The target is a GAF domain-containing protein from Actinomycetes.

Target sequence: MTPNGARVRSGQQGQSGQGGETALDAVDWASIHHTIEEEVGVVLFTVLRFTQGGEVMERIYSSHADEYPVGGTKQVATQVSPDWVAACRDSGEPFLGATPADLDRIFDDASTIKALGCGSILNVPIPGPDGAPLATVNMCAPEGTYTPTAQERAVQIIDTGVESAKQQGASA

Starting minibinder sequence: MELTEEERRERFENKLRRLNFPLKRLVRMLGPEYEEPLVDAIDAFLERVLRDGDLDFDIADVMKILRKVIRRVRRRRR

Predicted starting complex, target first:
């Protein structure tokens, strides 16, 4: 651990997966997470990749390892709503659950999300090299956090971080 | 035809607005050489929808078409 000055720790550093090398594993999710925290706002930050032809999602990064450990899975057909699937898996569009009622409608784990102090969620799908979503970045925060401007900034931060990983890989 | 040309144009513009964000994002992430092929594919798809009167399309179906175009452009760059 390289010291870089003293600071008061008010949050928990996120957990990154240790799976085999993929394009998603090269991304510095912790850097993206902390930039989102500073510039946009987030309580729970996770990254899930699509597996099994898009039928399953597997968590590869988590800001809250006790509640949402890396390696946990979700079944797409039963654990998220059809409109979430249409946006995040099929269309590649960011998806907003703006209110606690939206969380209840969309996610089977809404009670856990709300227990962390969250009342909204922004999901940003990550396009792969052919444009198909490979993963989602999932940001939960109090209701009202993800204004249209906040959503645009979050997408810019995520896209910059993902692009940075591609340039490092291409150089190698 | 129950819609005027102006009403049909407005409906297509609304559908295009919904496609605009993922299109711009893909071009930003993949590179500018993808813009013209992707725009052309969207225009061709929307023209077919209007001609056939099948206005209840899913954006996901458009994105499947765009992904095929992306793969074709990628192969040409090898």
């Amino acid at each position: 651990m390289t010291p870089n000055g003293a600071r008061v720790r008010s949050g928990q550093q996120g957990q990154s997966g240790q799976g085999g090398e993929t394009a998603l594993d090269a991304v510095d999710w912790a850097s993206i997470h902390h930039t989102i925290e500073e510039e946009v706002g987030v309580v729970l930050f996770t990254v899930l990749r699509f597996t099994q032809g898009g039928e399953v999602m597997e968590r590869i990064y988590s800001s809250h390892a006790d509640e949402y450990p890396v390696g946990g899975t979700k079944q797409v057909a039963t654990q998220v709503s059809p409109d979430w699937v249409a946006a995040c898996r099929d269309s590649g569009e960011p998806f907003l659950g703006a209110t606690p009622a939206d969380l209840d409608r969309i996610f089977d784990d809404a009670s856990t999300i709300k227990a962390l102090g969250c009342g909204s969620i922004l999901n940003v799908p990550i396009p792969g090299p052919d444009g198909a979503p490979l993963a989602t970045v999932n940001m939960c925060a109090p209701e009202g956090t993800y204004t249209p401007t906040a959503q645009e900034r979050a997408v810019q931060i995520i896209d910059t971080g993902v692009e940075s990983a591609k340039q490092q890989g291409a150089s190698a | 035809m129950e819609l005027t040309e102006e009403e049909r144009r407005e409906r297509f513009e609304n559908k295009l607005r919904r496609l605009n964000f993922p299109l711009k994002r893909l071009v930003r992430m993949l590179g500018p050489e993808y813009e013209e092929p992707l725009v052309d594919a969207i225009d061709a798809f929307l023209e077919r929808v209007l001609r056939d009167g099948d206005l209840d399309f899913d954006i996901a179906d458009v994105m499947k078409i765009l992904r095929k175009v992306i793969r074709r452009v990628r192969r040409r760059r090898r």

All structures and outcomes here come from computational prediction, and none has been measured in a laboratory.

## Variant 1

Arg25Tyr + Ile70Ala + Arg74Leu is computed to be strongly unfavorable against the starting design, the initial running best. In the binder's first helix, Arg25 forms a salt bridge with target Asp159, hydrogen-bonds to the Pro125 backbone and lies against Val155. Tyrosine cannot supply that charge. In the third helix, Ile70 and Arg74 rest on target loop residues Asp130 and Pro129, and both become shorter. The variant has no reliable binding pose, so its contacts are unknown.

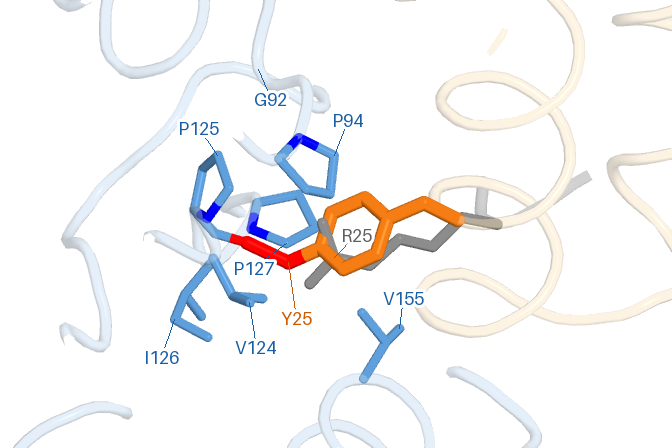
Arg25Tyr near target Pro125, Pro127 and Val155, with the old side chain gray, the new one orange and target residues blue. Each close-up shows one of several predicted models, with close polar atoms joined by dashes; the discussion ignores those that don't recur across predictions.

## Variant 2

With Phe21Trp + Ala60Gln + Met63Gln, predicted affinity decreases sharply. Binder Phe21 sits against target Pro94 and Val155, a nonpolar patch where tryptophan may be too bulky. Ala60 grazes target Ser91 and Met63 leans on it, and both become polar. No dependable pose emerges to distinguish these effects.

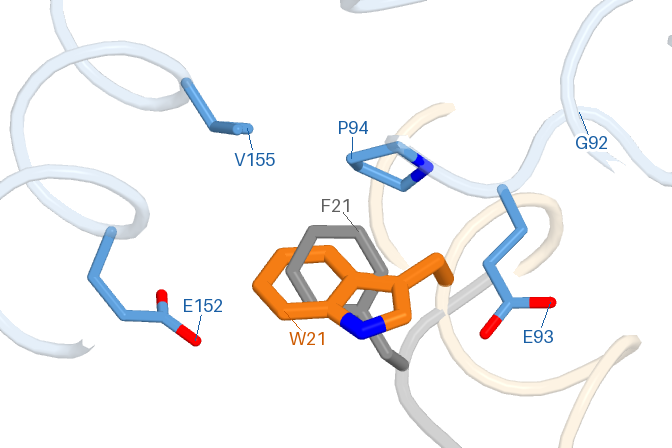
Phe21Trp near target Glu93, Pro94 and Val155.

## Variant 3

Phe21His + Met63Tyr + Arg74Tyr is expected to hurt. Histidine offers target Pro94 and Val155 a more polar ring, while rigid tyrosines replace the flexible chains at Ser91 and Pro129. Either change could spoil the fit, but the binder's placement is uncertain.

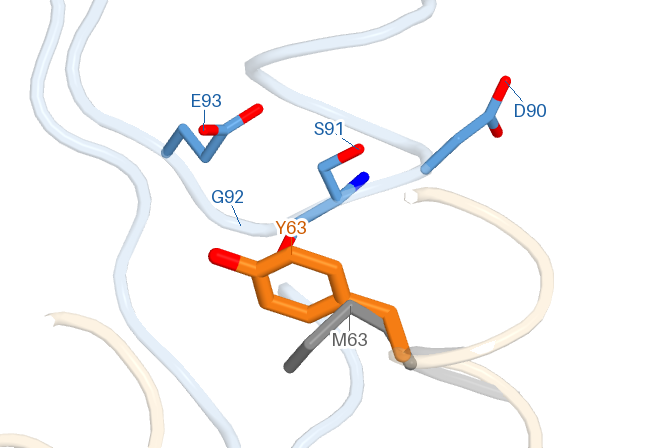
Met63Tyr, overlaid on the earlier pose, near target Asp90, Ser91 and Gly92.

## Variant 4

Arg25Gln + Arg71Gln + Arg74Ile is predicted to impair binding severely. Binder Arg25 and Arg71 pair with target Asp159 and Asp130, respectively, and glutamine can form neither salt bridge. The complex is not confidently modelled, but removing three positive charges plausibly weakens attraction to this acidic surface.

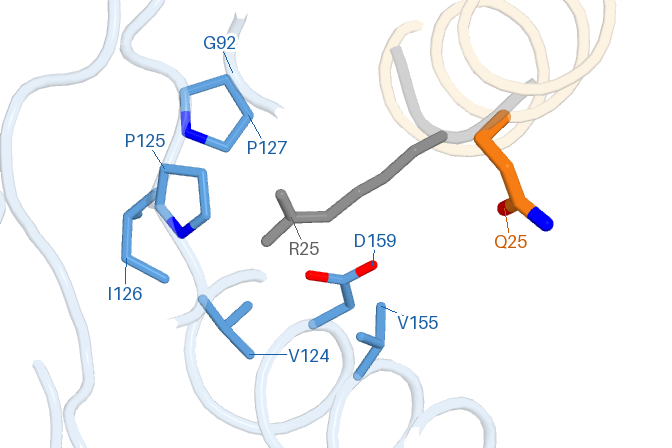
Arg25Gln, overlaid on the earlier pose, near target Pro125, Val155 and Asp159.

## Variant 5

Leu30Arg + Arg71Val + Arg74Gln causes a large decrease in predicted affinity, with no trustworthy pose. Binder Leu30, which only brushes target Gly128 and Pro129, gains a charge, while the arginines facing Asp130 and Pro129 lose theirs. A new charge on the first helix apparently cannot replace those on the third.

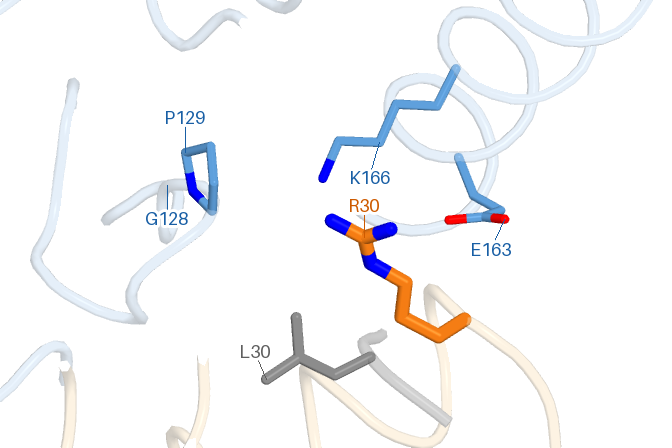
Leu30Arg near target Gly128, Pro129 and Lys166.

## Variant 6

Arg25Tyr + Met63Asn + Ile70Gly is expected to hurt greatly. The binder again loses its partner for target Asp159, along with nonpolar bulk against Ser91 and Asp130. Glycine may also destabilize the third helix. Without a settled pose, these explanations remain tentative.

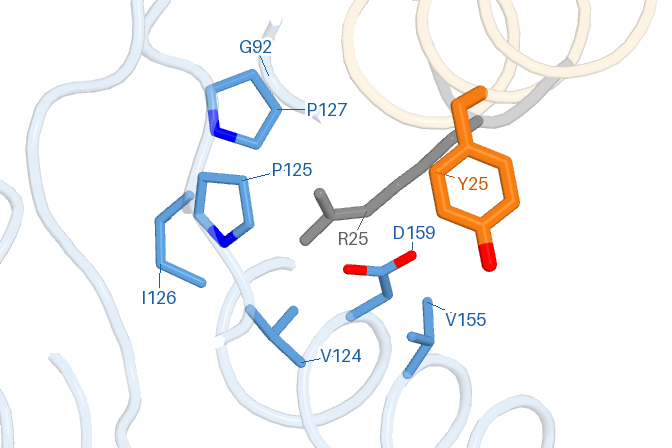
Arg25Tyr, overlaid on the earlier pose, near target Pro125, Val155 and Asp159.

## Variant 7

Ala60Lys + Met63Thr + Ile70Lys is computed to be highly unfavorable. Lys70 could in principle pair with target Asp130, where isoleucine rests, but no credible pose supports this. Near target Ser91, a long lysine replaces alanine and a short threonine replaces methionine, which may disrupt the fit.

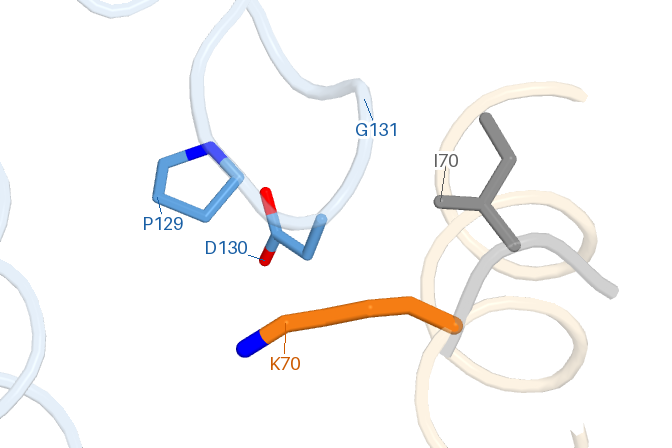
Ile70Lys near target Pro129, Asp130 and Gly131.

## Variant 8

Predicted affinity decreases steeply with Met29Leu + Leu30Arg + Ile59Lys. Binder Met29 reaches target Pro127, Asp159 and Val162, a span that branched leucine may cover less well. The other substitutions put charges at light contacts with target Gly128 and Pro129, and with Ser91 and Glu93. The model finds no convincing arrangement.

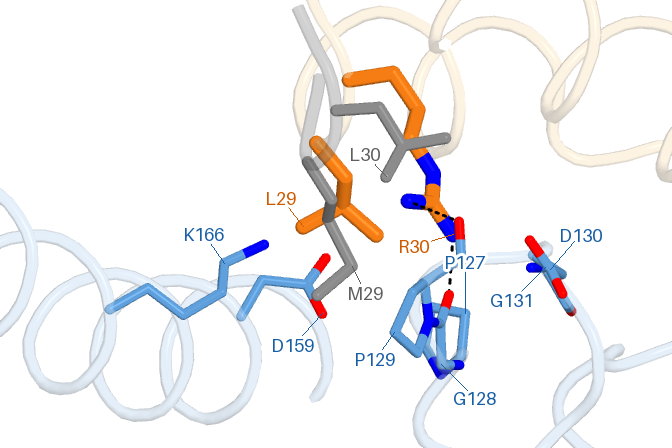
Met29Leu + Leu30Arg near target Pro127, Pro129, Asp159 and Lys166.

## Variant 9

Leu26Arg + Met29Tyr + Leu30Gly is predicted to impair binding greatly. Binder Leu26 and Met29 both cover Pro127 on a target strand. Charged and hydroxyl-bearing replacements may suit that nonpolar ring poorly, and Gly30 leaves no side chain beside Pro129. The resulting pose is unreliable.

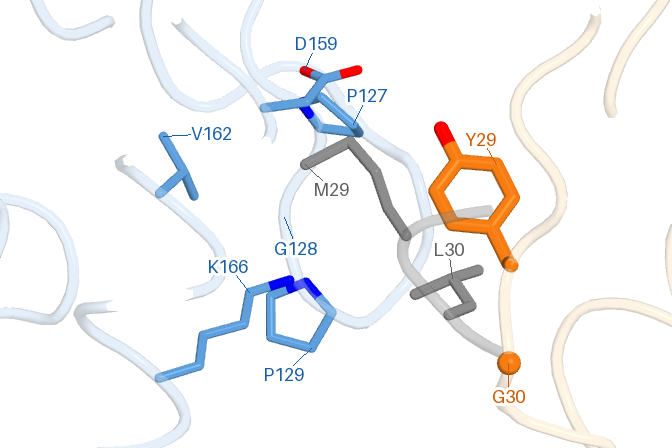
Met29Tyr + Leu30Gly, overlaid on the earlier pose, near target Pro127, Pro129 and Val162.

## Variant 10

Arg25Leu + Ala60Ser + Met63Gly is expected to hurt substantially, and its pose is unresolved. Leucine can make neither the salt bridge to target Asp159 nor the hydrogen bond to Pro125, and glycine removes the side chain against Ser91. Tyrosine, glutamine and leucine at binder position 25 all accompany large predicted losses, although never as lone substitutions.

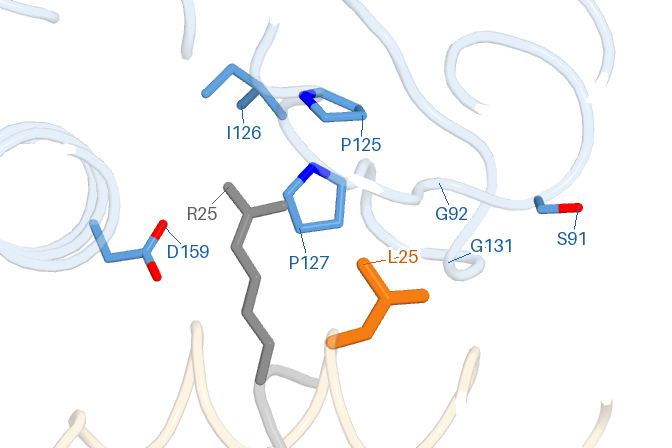
Arg25Leu near target Pro125, Pro127 and Asp159.

## Variant 11

Ala60Glu + Met63Ala + Arg67Gln is computed to be very unfavorable. Binder Arg67 hydrogen-bonds to the backbone of target Asp90 and lies along Gly131 and Ala132. Glutamine may be too short to do both, Ala63 offers Ser91 little surface, and Glu60 could repel Asp90. No firm pose is available to check this, and the starting design remains the running best.

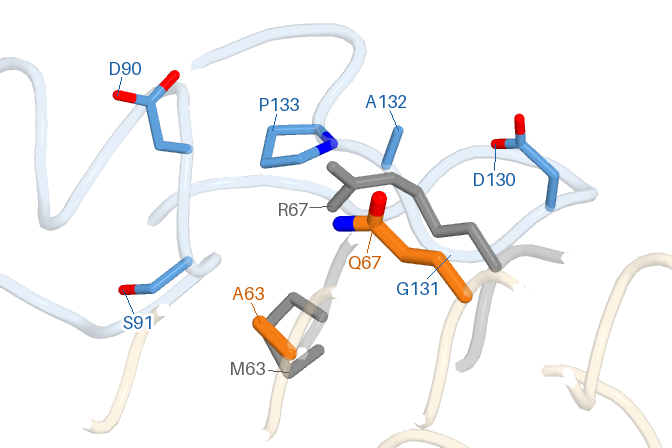
Arg67Gln + Met63Ala near target Asp90, Ser91, Gly131 and Ala132.

## Variant 12

Met29Phe + Asp58Lys + Ile59Val is predicted to improve binding and becomes the running best. Binder Phe29 keeps methionine's contacts with target Pro127 and Val162, gives up Asp159, and adds Gly128 and a backbone hydrogen bond to Lys166. A flat, nonpolar ring plausibly suits this proline and valine surface. Val59 settles against target Glu93, which isoleucine only skims. Lys58, in a binder loop, makes no lasting target contact, although its charge may complement the acidic surface.

Nearby, binder Leu26 gains contact with target Gly131. Arg28 trades its Asp159 salt bridge for packing there and a hydrogen bond to Thr160, while Arg25 stops packing against Asp159 but stays paired with it. No substitution can be credited alone, and all three carry forward.

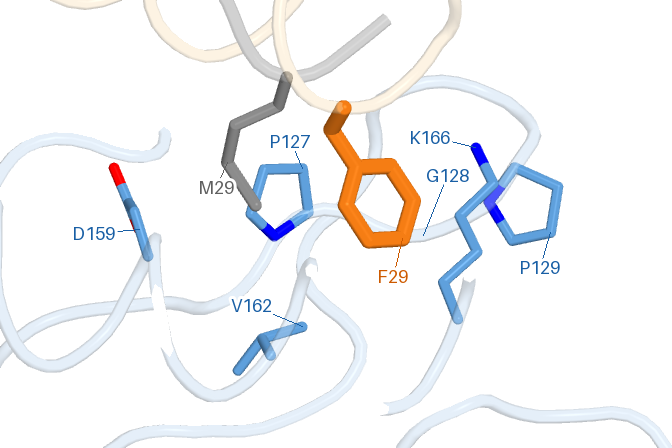
Met29Phe near target Pro127, Gly128, Val162 and Lys166.

## Variant 13

Leu23Ile + Leu50Glu + Met63Ala is expected to hurt severely relative to the new running best. Binder Ala63 only grazes target Asp90 and Ser91, and Ala60 loses a backbone hydrogen bond to Ser91. A restored salt bridge from Arg28 to target Asp159 and a contact from Phe29 to Ile126 do not compensate. Binder positions 23 and 50 make no steady target contact, but a charge at 50 could disturb the binder's own fold.

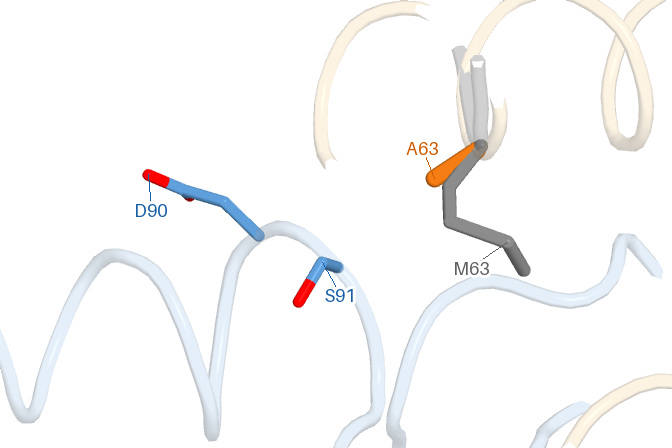
Met63Ala near target Asp90 and Ser91.

## Variant 14

With Leu26Thr + Met63His + Arg74Gln, predicted affinity decreases drastically and the pose becomes uncertain. Threonine offers less nonpolar surface to target Pro127 and Gly131, and histidine changes the shape against Ser91. In the running best, binder Arg74 lies on target Pro129 and Asp130 and hydrogen-bonds to the Pro129 backbone, which glutamine may not reach.

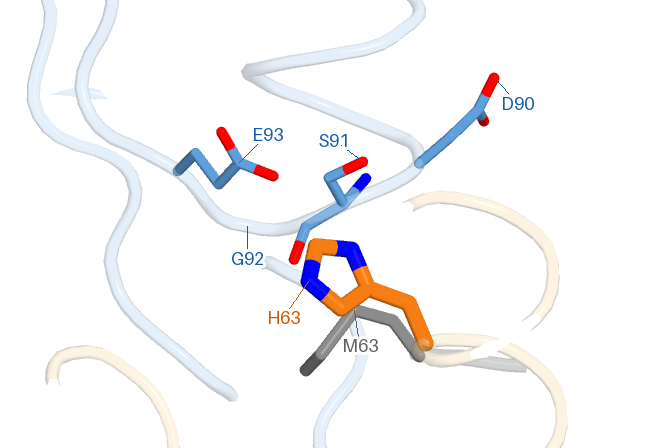
Met63His, overlaid on the earlier pose, near target Asp90, Ser91 and Glu93.

## Variant 15

Phe21Leu + Arg67Met + Arg74Lys is computed to be unfavorable. Binder Leu21 still meets target Pro94 and Val155, and Lys74 keeps the Pro129 hydrogen bond while forming a salt bridge with Asp130. Met67 stays along target Gly131 and Ala132 but cannot hydrogen-bond to Asp90, and binder Ala60 loses its bond to Ser91. Weaker anchoring on that target helix is a plausible cause.

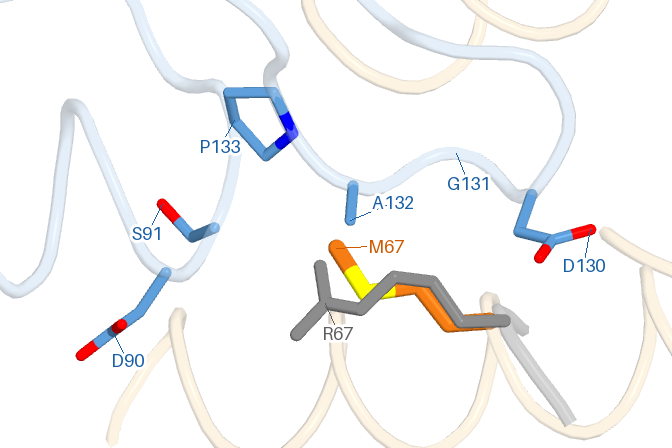
Arg67Met near target Asp90, Gly131 and Ala132.

## Variant 16

Arg8Lys + Pro22Val + Ile42Lys is predicted to improve binding greatly, and all three substitutions enter the running best. Binder Pro22 scarcely reaches target Glu93, whereas Val22 sits against both Gly92 and Glu93. Valine also restores a backbone amide hydrogen, which may regularize the first helix, and Phe29 now packs against target Lys166. Binder positions 8 and 42 have no persistent target contact before or after. Val22 is therefore the most direct explanation, though it is not tested alone.

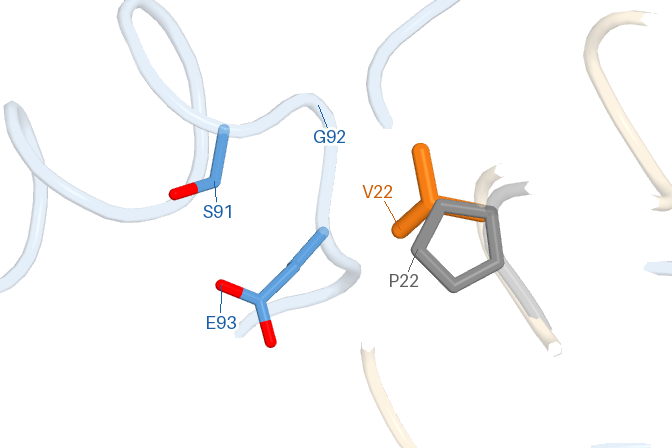
Pro22Val near target Ser91, Gly92 and Glu93.

## Variant 17

Leu26Ala + Ala60Val + Ile70Leu is expected to hurt. Binder Ala26 loses target Gly131 and retains only a faint contact with Pro127. Val60 presses against target Asp90 and Ser91 without alanine's backbone hydrogen bond, while Leu70 preserves the Asp130 contact. Binder Arg18 also stops packing against target Glu93. These losses apparently outweigh the contacts that Phe29 and Arg74 gain with target Pro129.

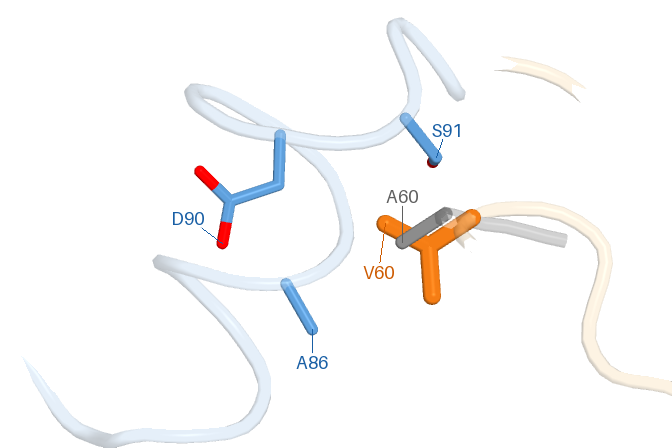
Ala60Val near target Ala86, Asp90 and Ser91.

## Variant 18

Predicted affinity decreases with Phe29Ile + Leu30Met + Ile70Leu. Binder Ile29 keeps target Pro127 and the Lys166 hydrogen bond and gains Asp159, but no longer packs against Gly128, Val162 or Lys166. Met30 and Leu70 retain their respective contacts with target Pro129 and Asp130. Arg74 gains a hydrogen bond to Pro129, while Ala60 exchanges its bond to Ser91 for simple packing. The reduced coverage at position 29 is a likely contributor.

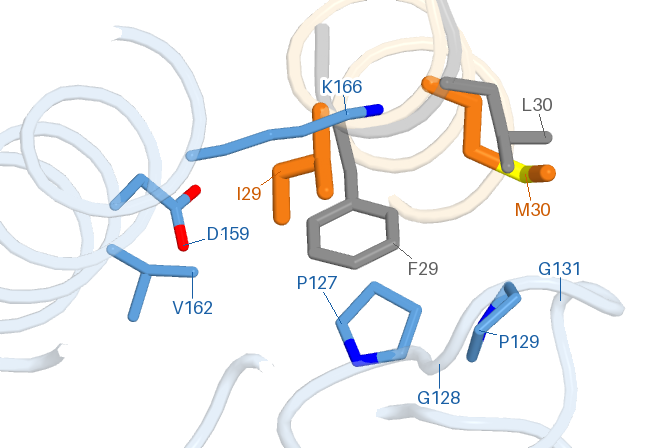
Phe29Ile + Leu30Met near target Pro127, Pro129, Val162 and Lys166.

## Overall best design

Variant 16 is the best overall, carrying Arg8Lys + Pro22Val + Met29Phe + Ile42Lys + Asp58Lys + Ile59Val. Its interface is confidently modelled, and its predicted binding is far better than that of the starting design.

Final sequence: MELTEEEKRERFENKLRRLNFVLKRLVRFLGPEYEEPLVDAKDAFLERVLRDGDLDFKVADVMKILRKVIRRVRRRRR

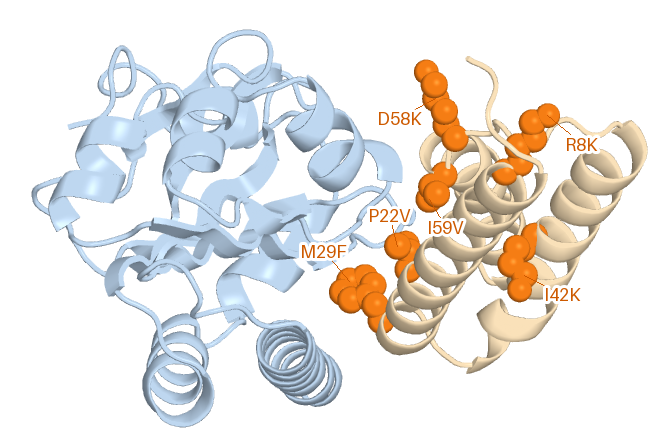
The final complex, with the target pale blue, the binder pale orange and side chains that differ from the start as orange spheres.

## What the predictions favor

On the binder's first helix, the predictions favor nonpolar side chains that cover the target's prolines and valines. Phe21 meets target Pro94 and Val155, Val22 meets Gly92 and Glu93, Leu26 and Phe29 share Pro127, and Leu30 meets Pro129. Phe29 also extends to target Val162 and Lys166. Arginines engage the surrounding acids, with binder Arg18 pairing with target Glu93, Arg25 with Asp159, and Arg28 with Glu163.

On the third helix, the favored arrangement places binder Val59 against target Glu93, a small Ala60 and a long Met63 against Ser91, and Arg67 within hydrogen-bonding reach of the Asp90 backbone. Binder Ile70 and Arg74 rest on the target loop at Asp130 and Pro129.

The predictions argue against neutralizing the binder's interface arginines, shrinking Leu26 or Phe29 or making them polar, enlarging Ala60, and replacing Phe21 or Met63. Because every variant combines several substitutions, these preferences are inferences from combinations rather than isolated effects.